The starting design is a 72-residue helical minibinder, and the model cannot place it on its target with any confidence. That target is a 2Fe-2S iron-sulfur cluster-binding protein from Alphaproteobacteria. All structures and binding outcomes here are computed, and none has been checked by experiment.

Target sequence: MLHDKFTITFVDPEGLSYPVKAEEGENLMQVAVTNSIPGIIGECGGAMACATCHIVLDEKDISRFPERSESEEEMLEFAATEKQAGSRLACQLLACPTIDGIVVHVAGE

Starting design: SYYYWEEEYYEAAERVVELFKDDPELAEEFLEVLKRFIDDWKRRGVEGPPPEFMMIIIMAIVLKRRLKRLEQ

Predicted structure:
């Protein structure tokens, strides 16, 4: 019997929902790329040297993750889609039991 | 060769900070930002981008920080 997986729903820029399974410790950018979620590229492979994995969390979900680091904050300024209160780089977010069922919105581009 | 050594980033950074020898605060900010990224890559076990590309990214960050301070 394998580990339980967590469900993460990505909403693409067109509004289509993509529920996918993730294992604890996988970052959300990796999950999205593996599942071909539209709008997430991950150009730098998670080095936080690009902003091609920009997602937006609903306000209620912001506190479910650690705050943006200074580096993440700075890289989000270069994202194609303007930074919002819930903006995160998906490569900085790890799947864990406390986020099971979360909905995240792909910022696009 | 399948990843870049930490010292390659600092060697590239030395060439960049030399261009700003008359602005030691800018050079200090540049090296501080570089260290944050290198530490993050090591902590997460990820490979960093080519050093010369990273110097461009760090310079953009530092200059944007400087610009924001001037706007206040």
């Amino acid at each position: 019997m394998l580990h339980d997986k967590f469900t993460i729903t990505f909403v693409d820029p067109e509004g289509l929902s993509y529920p996918v399974k993730a294992e604890e410790g996988e970052n959300l950018m990796q999950v999205a790329v593996t599942n071909s979620i539209p709008g997430i590229i991950g150009e730098c492979g998670g080095a936080m040297a690009c902003a091609t994995c920009h997602i937006v969390l609903d306000e209620k979900d912001i506190s479910r993750f650690p705050e943006r680091s200074e580096s993440e904050e700075e890289m989000l300024e270069f994202a194609a889609t303007e930074k919002q209160a819930g903006s995160r780089l998906a490569c900085q977010l790890l799947a864990c039991p406390t986020i099971d069922g979360i909905v995240v919105h792909v910022a696009g581009e | 060769s399948y990843y870049y050594w930490e010292e390659e980033y600092y060697e590239a950074a030395e060439r960049v900070v030399e261009l700003f020898k008359d602005d030691p605060e800018l050079a200090e900010e540049f090296l501080e930002v570089l260290k944050r990224f290198i530490d993050d890559w090591k902590r997460r076990g990820v490979e960093g981008p080519p050093p010369e590309f990273m110097m461009i990214i760090i310079m953009a960050i530092v200059l944007k920080r400087r610009l924001k301070r001037l706007e206040q």

Each mutant is built from and compared with the parent sequence, meaning the best design up to that point. Swaps are always in the binder.

## Mutant 1: R36T, W41M

R36T with W41M is a predicted setback. Both swaps shrink large side chains in the binder's second helix, removing a positive charge and an aromatic ring. Neither design has a reliable pose, so contacts can't explain the drop.

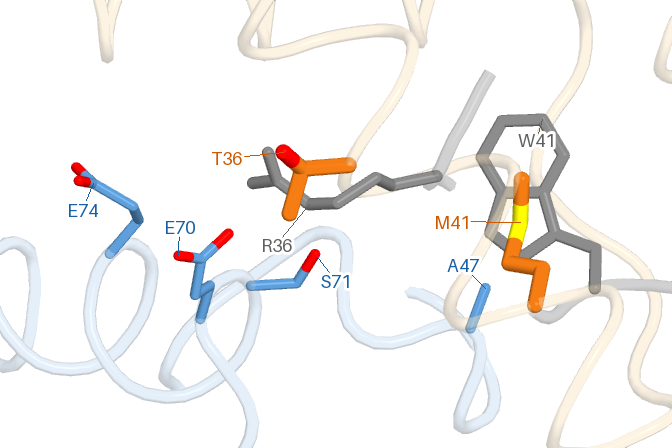
R36T and W41M near target Ala47, Glu70, Ser71 and Glu74, with old side chains gray, new ones orange and target residues blue. In every panel, a dashed line is a polar contact in that particular model; the description keeps to bonds found in a majority of the models.

## Mutant 2: I61W

Once I61W is introduced, the predicted interaction weakens. A branched aliphatic side chain in the third helix becomes a much bulkier indole, but with no trustworthy placement before or after, the cause is unclear.

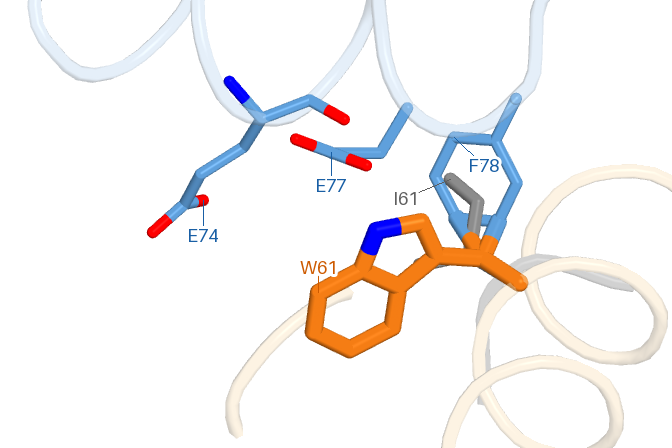
I61W near target Glu74, Glu77 and Phe78, with the old binder overlaid on the new pose.

## Mutant 3: F53Y, K68R

The F53Y, K68R mutant is expected to associate about as readily as the parent sequence. It does acquire a defined pose: binder Tyr53 rests against target Ala49 and hydrogen-bonds to its backbone, while binder Arg68 forms a salt bridge with target Glu77. These contacts bring no clear gain, and the starting design stays.

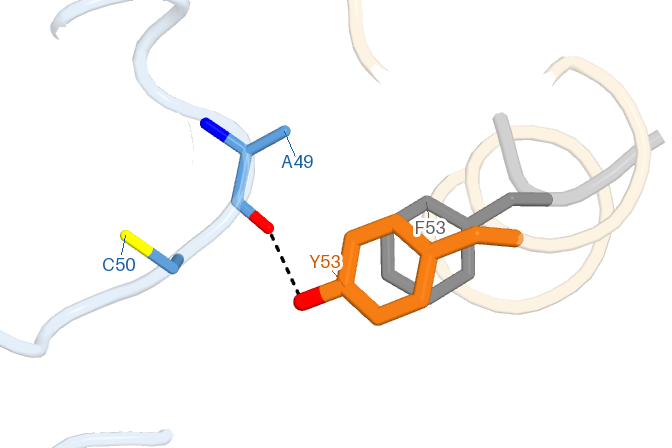
F53Y beside target Ala49 and Cys50.

## Mutant 4: F37Y, K68E, E71A

By the model's reckoning, F37Y with K68E and E71A binds about as well as the parent sequence. The second helix gains a hydroxyl, and the third has one charge reversed and another removed. The placement remains uncertain, so this says little about what these positions prefer.

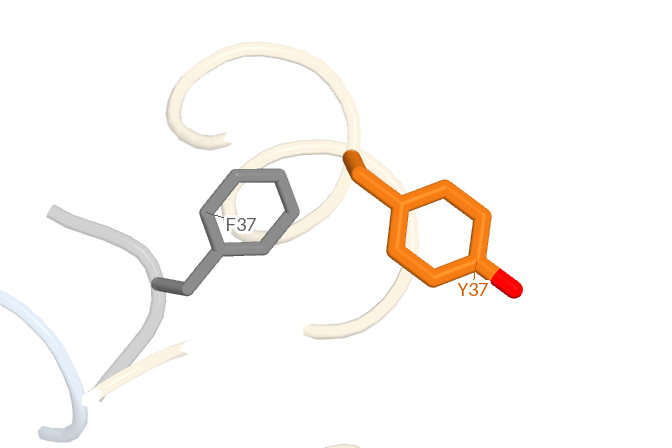
F37Y with the old binder overlaid on the new pose and no target residue close enough to draw.

## Mutant 5: R44N, F53Y

R44N with F53Y is predicted to enhance affinity, and it becomes the parent sequence. The binder now has a defined pose. Asn44, in its second helix, hydrogen-bonds to target Gln92, and Tyr53 again lies against target Ala49 and bonds to its backbone.

A backbone partner suits tyrosine, whose hydroxyl offers a hydrogen bond that phenylalanine cannot. Still, F53Y was neutral alongside K68R and neither swap is tested alone, so the credit belongs to the pair.

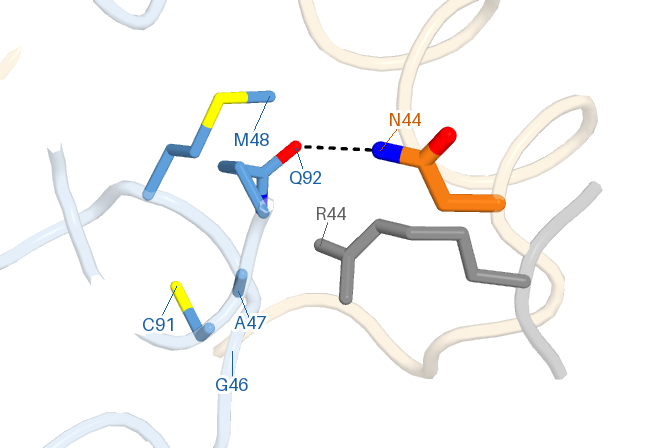
R44N among target Gly46, Ala47, Met48, Cys91 and Gln92.

## Mutant 6: V46P, E47I

In the model, V46P with E47I is a step back. In the parent sequence, these binder loop residues only graze the target, Val46 at Gly46 and Ala47, and Glu47 at Ala47. The mutant loses its reliable pose, which such light contacts hardly explain. Proline may restrict the loop's shape, though the swaps can't be separated.

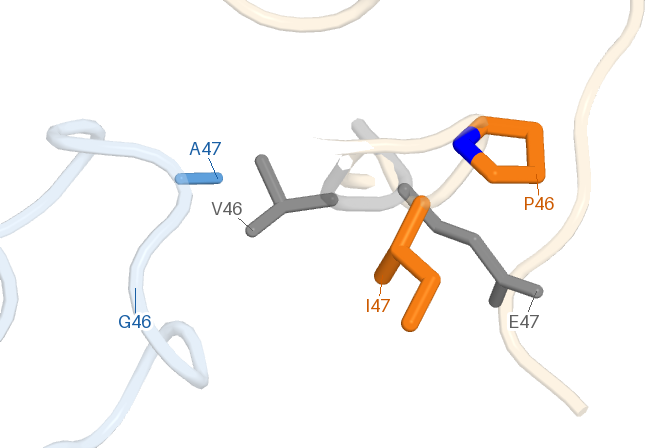
V46P and E47I near target Gly46 and Ala47, with the mutant overlaid on the earlier pose.

## Mutant 7: I61Y

With I61Y in place, predicted binding weakens sharply. Binder Ile61 sits against Glu74 and Phe78 on a target helix, whereas the tyrosine version can't be placed confidently. Since tryptophan also did poorly, I suspect there is too little room here for a large ring.

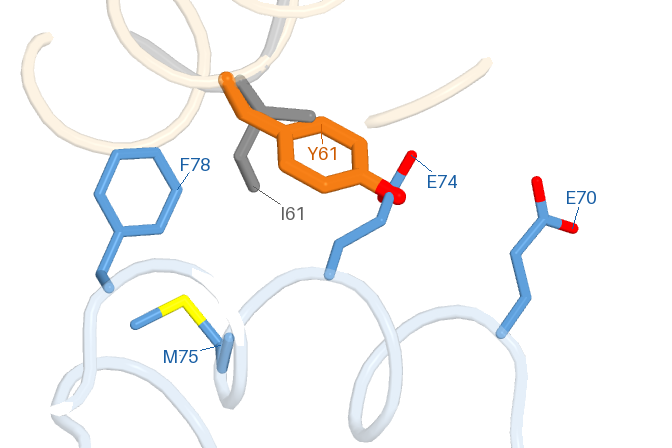
I61Y near target Glu70, Glu74, Met75 and Phe78, with the mutant overlaid on the earlier pose.

## Mutant 8: I56R

The I56R mutant should, in the model, bind about as readily as the parent sequence. Although position 56 is in the third helix, neither isoleucine nor arginine keeps a steady contact with the target, which probably explains why such a large chemical change is tolerated. The swap is not kept at this step.

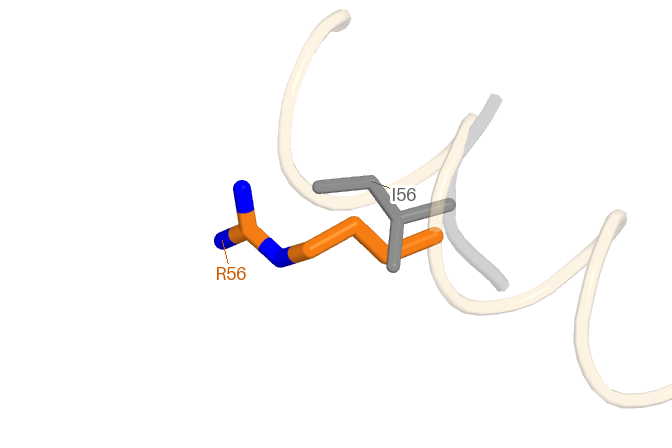
I56R, with no target residue close enough to draw.

## Mutant 9: W41V, P49L, I61N

The model makes W41V with P49L and I61N a far weaker binder. In the parent sequence, Trp41 leans on target Ala47 and hydrogen-bonds to its backbone, Pro49 touches target Ala49, and Ile61 meets target Glu74 and Phe78. The mutant has no dependable pose. Valine lacks the indole's hydrogen-bond donor and asparagine is a poor hydrophobic partner, but any of the swaps could be responsible.

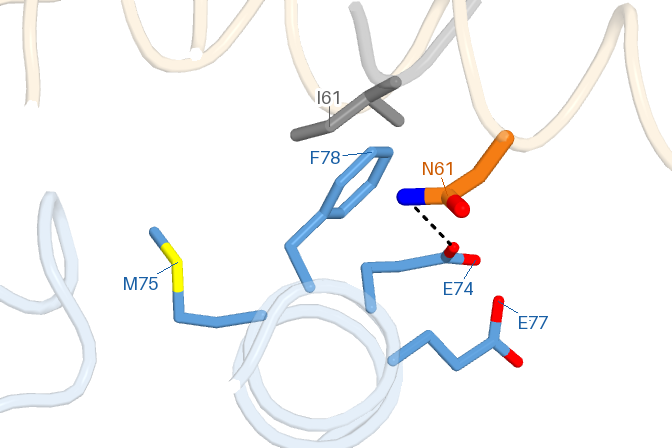
I61N near target Glu74, Met75, Glu77 and Phe78.

## Mutant 10: R36P

R36P comes out as affinity-reducing in the prediction. Binder Arg36 lies along target Glu70, forms salt bridges with Glu70 and Glu74, and hydrogen-bonds to Ser71. A long, positive side chain suits that acidic patch well. Proline offers none of this chemistry and tends to disrupt helices, and either could explain why the pose becomes uncertain.

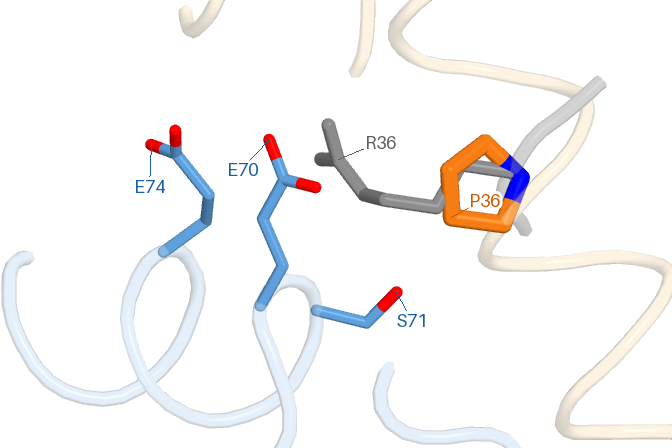
R36P near target Glu70, Ser71 and Glu74.

## Mutant 11: R36L, W41F, K68R

The computed verdict on R36L with W41F and K68R is a setback, and the pose is no longer reliable. Leucine can't replace Arg36's salt bridges to target Glu70 and Glu74, and phenylalanine can't supply Trp41's hydrogen bond to the target Ala47 backbone. Lys68 pairs with target Glu77, as arginine did in mutant 3, so I suspect the first two swaps more, though none is isolated.

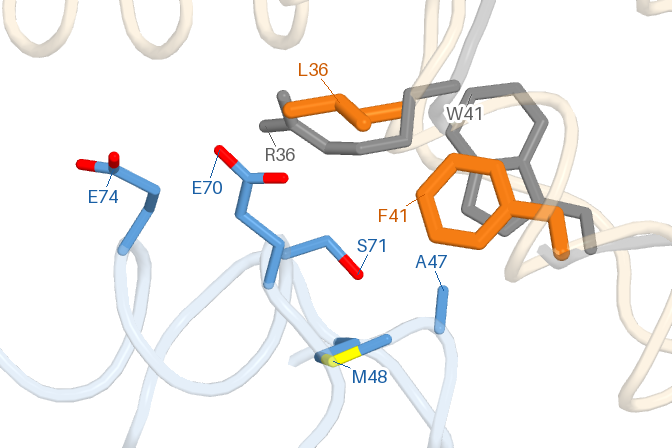
R36L and W41F near target Ala47, Met48, Glu70, Ser71 and Glu74.

## Mutant 12: R36H, A60Y, I61H

Once R36H, A60Y and I61H go in, the modelled interaction becomes far weaker, with no convincing pose left. Histidine is shorter than Arg36 and mostly uncharged, so it is a poor partner for the target's glutamates. Binder Ala60 and Ile61 both sit against target Phe78, and rings at these positions may crowd it. The blame can't be divided.

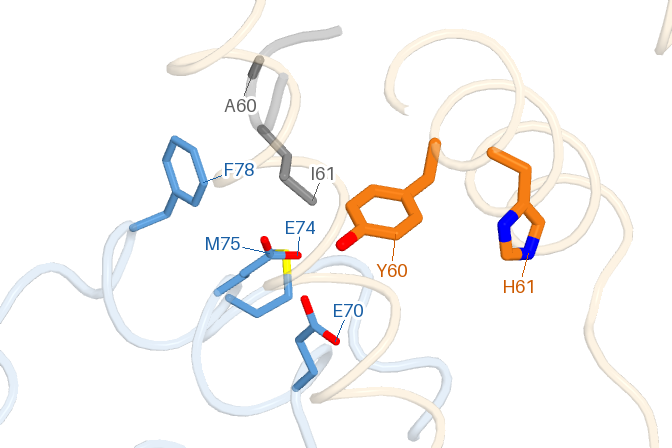
I61H and A60Y near target Glu70, Glu74, Met75 and Phe78, with the mutant overlaid on the earlier pose.

## Mutant 13: F37R

The F37R mutant is predicted to associate far more readily, and it becomes the parent sequence. Phe37, in the binder's second helix, lay against target Met48, Ser71 and Met75. Arginine keeps the packing on Met48 and Ser71, adds hydrogen bonds to the Met48 backbone and to Ser71, and forms a salt bridge with Glu74. It probably succeeds because its aliphatic stem can pack while its charged tip satisfies polar groups that phenylalanine could not.

Elsewhere, binder Ile57 gains contact with target Ala49 and Ile61 with target Met75, while binder Pro49 eases off target Ala49. Binder Glu32 also comes close to target Glu70, a like-charge pairing that doesn't cancel the gain.

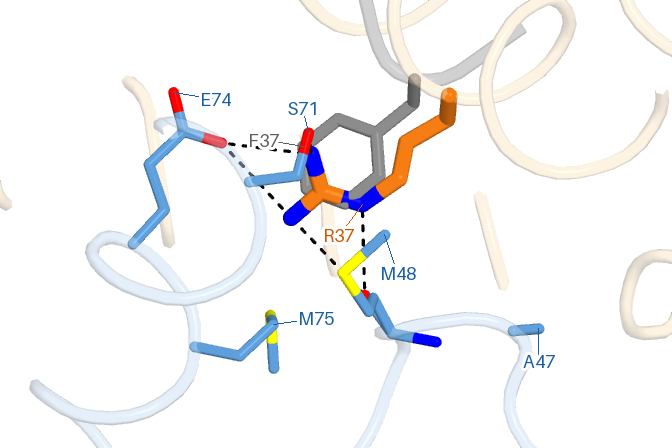
F37R among target Ala47, Met48, Ser71, Glu74 and Met75.

## Mutant 14: I61H

By the model's estimate, I61H makes a much weaker binder. Ile61 now nestles against target Glu74, Met75 and Phe78, and histidine alone is enough to leave the pose uncertain. Tryptophan, tyrosine, asparagine and histidine have all appeared here in losing mutants, suggesting that the site wants both isoleucine's compact shape and its hydrophobicity.

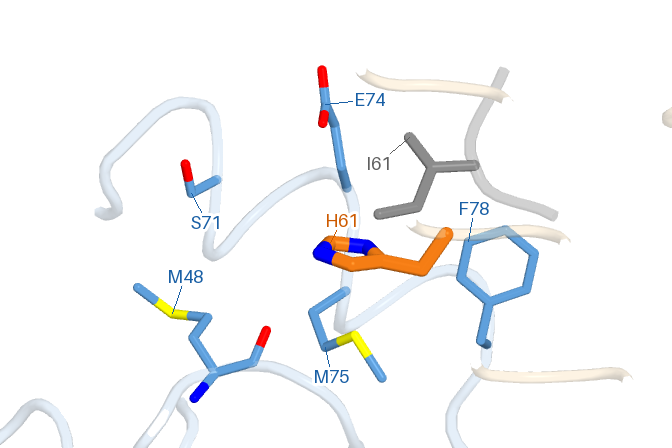
I61H near target Met48, Ser71, Glu74, Met75 and Phe78.

## Mutant 15: R36Q, D40A

R36Q with D40A is predicted to reduce affinity heavily. Gln36 keeps the hydrogen bond to target Ser71 but loses arginine's packing on Glu70 and its salt bridges to Glu70 and Glu74. Binder Asp40 touched target Met48 and hydrogen-bonded to Ser71, while alanine makes no lasting contact.

Binder Arg37 and Ile61 also lose their hold on target Glu74. Binder Val46 settles against target Ala47 and the Glu32 repulsion disappears, but these don't compensate. The polar network seems to work as a unit, though the two swaps' shares are unknown.

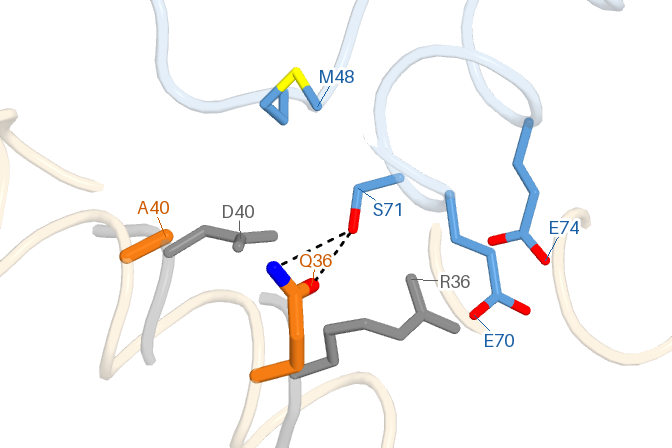
R36Q and D40A near target Met48, Glu70, Ser71 and Glu74.

## Mutant 16: K68N

K68N is a large predicted setback. Lys68, near the end of the binder's third helix, forms a salt bridge with target Glu77. The shorter, neutral asparagine makes no steady contact, and the binder adopts a different pose. The charge pair probably helps fix this orientation. K68E was tolerated in mutant 4, but that design had no settled pose to lose.

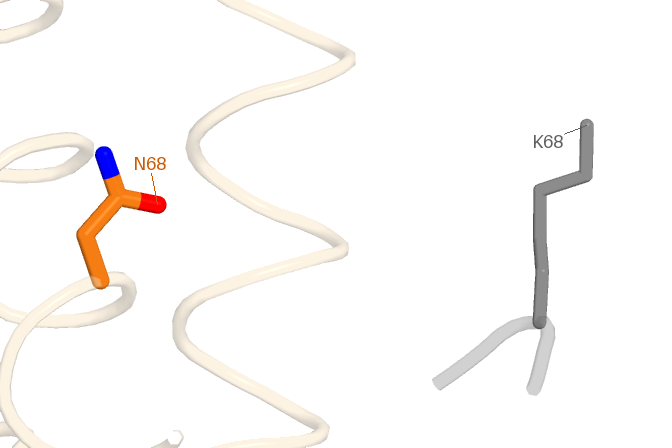
K68N with the old binder overlaid on the new pose and no target residue close enough to draw.

## Mutant 17: N44S

With N44S introduced, the predicted interaction is essentially unaltered, and the parent sequence stays. By now Asn44 only brushes target Met48 and Gln92. Serine has no stable contact, while binder Val46 gains packing on target Ala47. The Gln92 hydrogen bond seen in mutant 5 appears dispensable at this stage.

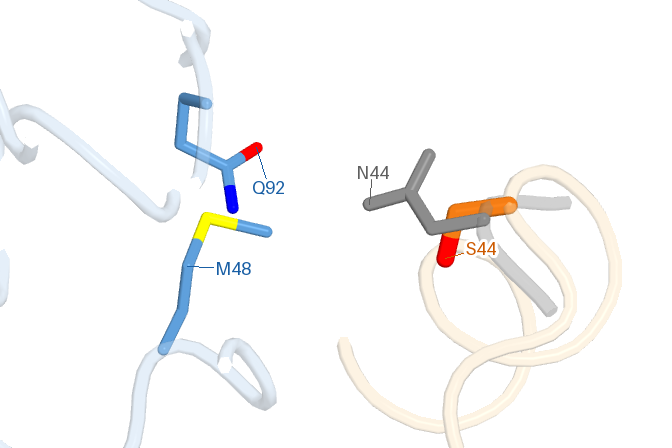
N44S near target Met48 and Gln92.

## Mutant 18: R37Y, P49A, Y53F

The R37Y, P49A, Y53F mutant is expected to associate far less readily. Tyr37 still packs against target Met48 and Ser71 and bonds to the Met48 backbone, but lacks arginine's Ser71 hydrogen bond and Glu74 salt bridge. Phe53 stays against target Ala49 without the backbone hydrogen bond. Binder position 49 only skims target Ala47 and Ala49 either way, and binder Ile57 and Ile61 both lose target Met75.

Much of the packing survives, so the missing polar contacts are a plausible cause, though no swap is isolated.

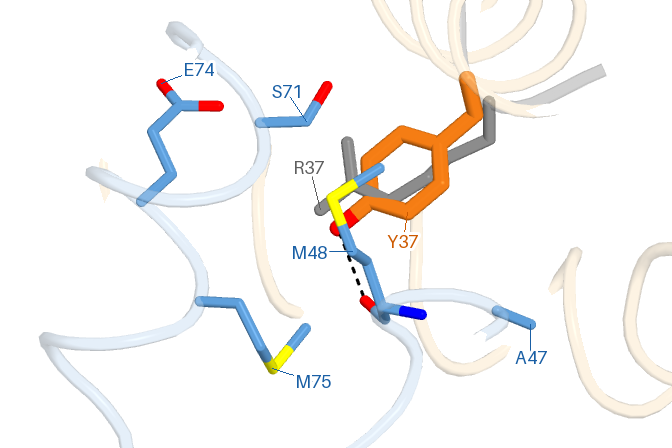
R37Y among target Ala47, Met48, Ser71, Glu74 and Met75.

## Mutant 19: D22G, E47L, I56R

The model rates D22G with E47L and I56R as a stronger binder, and all three swaps are kept. The contacts don't explain why. Binder loop position 22 and helix position 56 have no steady target contact before or after, and Leu47 grazes target Ala47 just as Glu47 did. The binder does become more positive, which might suit the acidic site, but that is a guess, and I56R alone was neutral earlier.

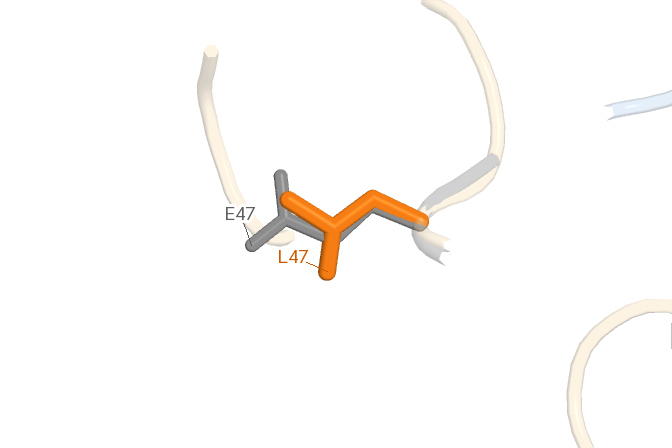
E47L, with no target residue close enough to draw.

## What the target wants

Mutant 19 is the best design overall, with a confidently modelled interface and far better predicted binding than the start. It carries D22G, F37R, R44N, E47L, F53Y and I56R.

Final design: SYYYWEEEYYEAAERVVELFKGDPELAEEFLEVLKRRIDDWKRNGVLGPPPEYMMRIIMAIVLKRRLKRLEQ

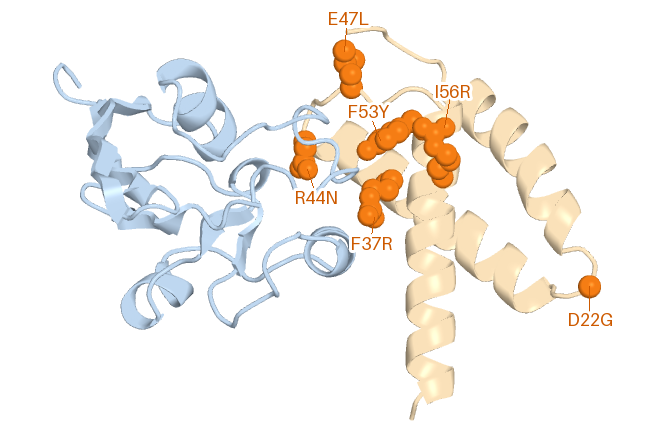
The whole final complex, with the target pale blue, the binder pale orange and side chains that differ from the start as orange spheres.

The predictions favor long, positive side chains facing the target's acidic helix. Binder Arg36 and Arg65 pair with Glu70 and Glu74, Arg37 with Glu74, and Lys68 with Glu77. The single-swap evidence is clearest for Arg37 and Lys68.

Beside these charges, they favor compact hydrophobic residues: binder Ile61 against target Glu74, Met75 and Phe78, Ala60 against Phe78, and Ile57 against Ala49 and Met75. Binder Lys64 adds packing on target Glu77 and Phe78, and Met54 on Ala49, though positions 54, 57, 64 and 65 were never varied.

At the target's loop, the favored side chains both pack and hydrogen-bond to the backbone: binder Trp41 at Ala47, Arg37 at Met48 and Tyr53 at Ala49. Binder Asp40 links target Met48 and Ser71.

The predictions argue against rings or polar residues at binder position 61, against giving up the positive charge at 36, 37 or 68, and, more tentatively, against removing the hydrogen-bonding groups at 40, 41 and 53. Positions 44 and 56 look more tolerant of change.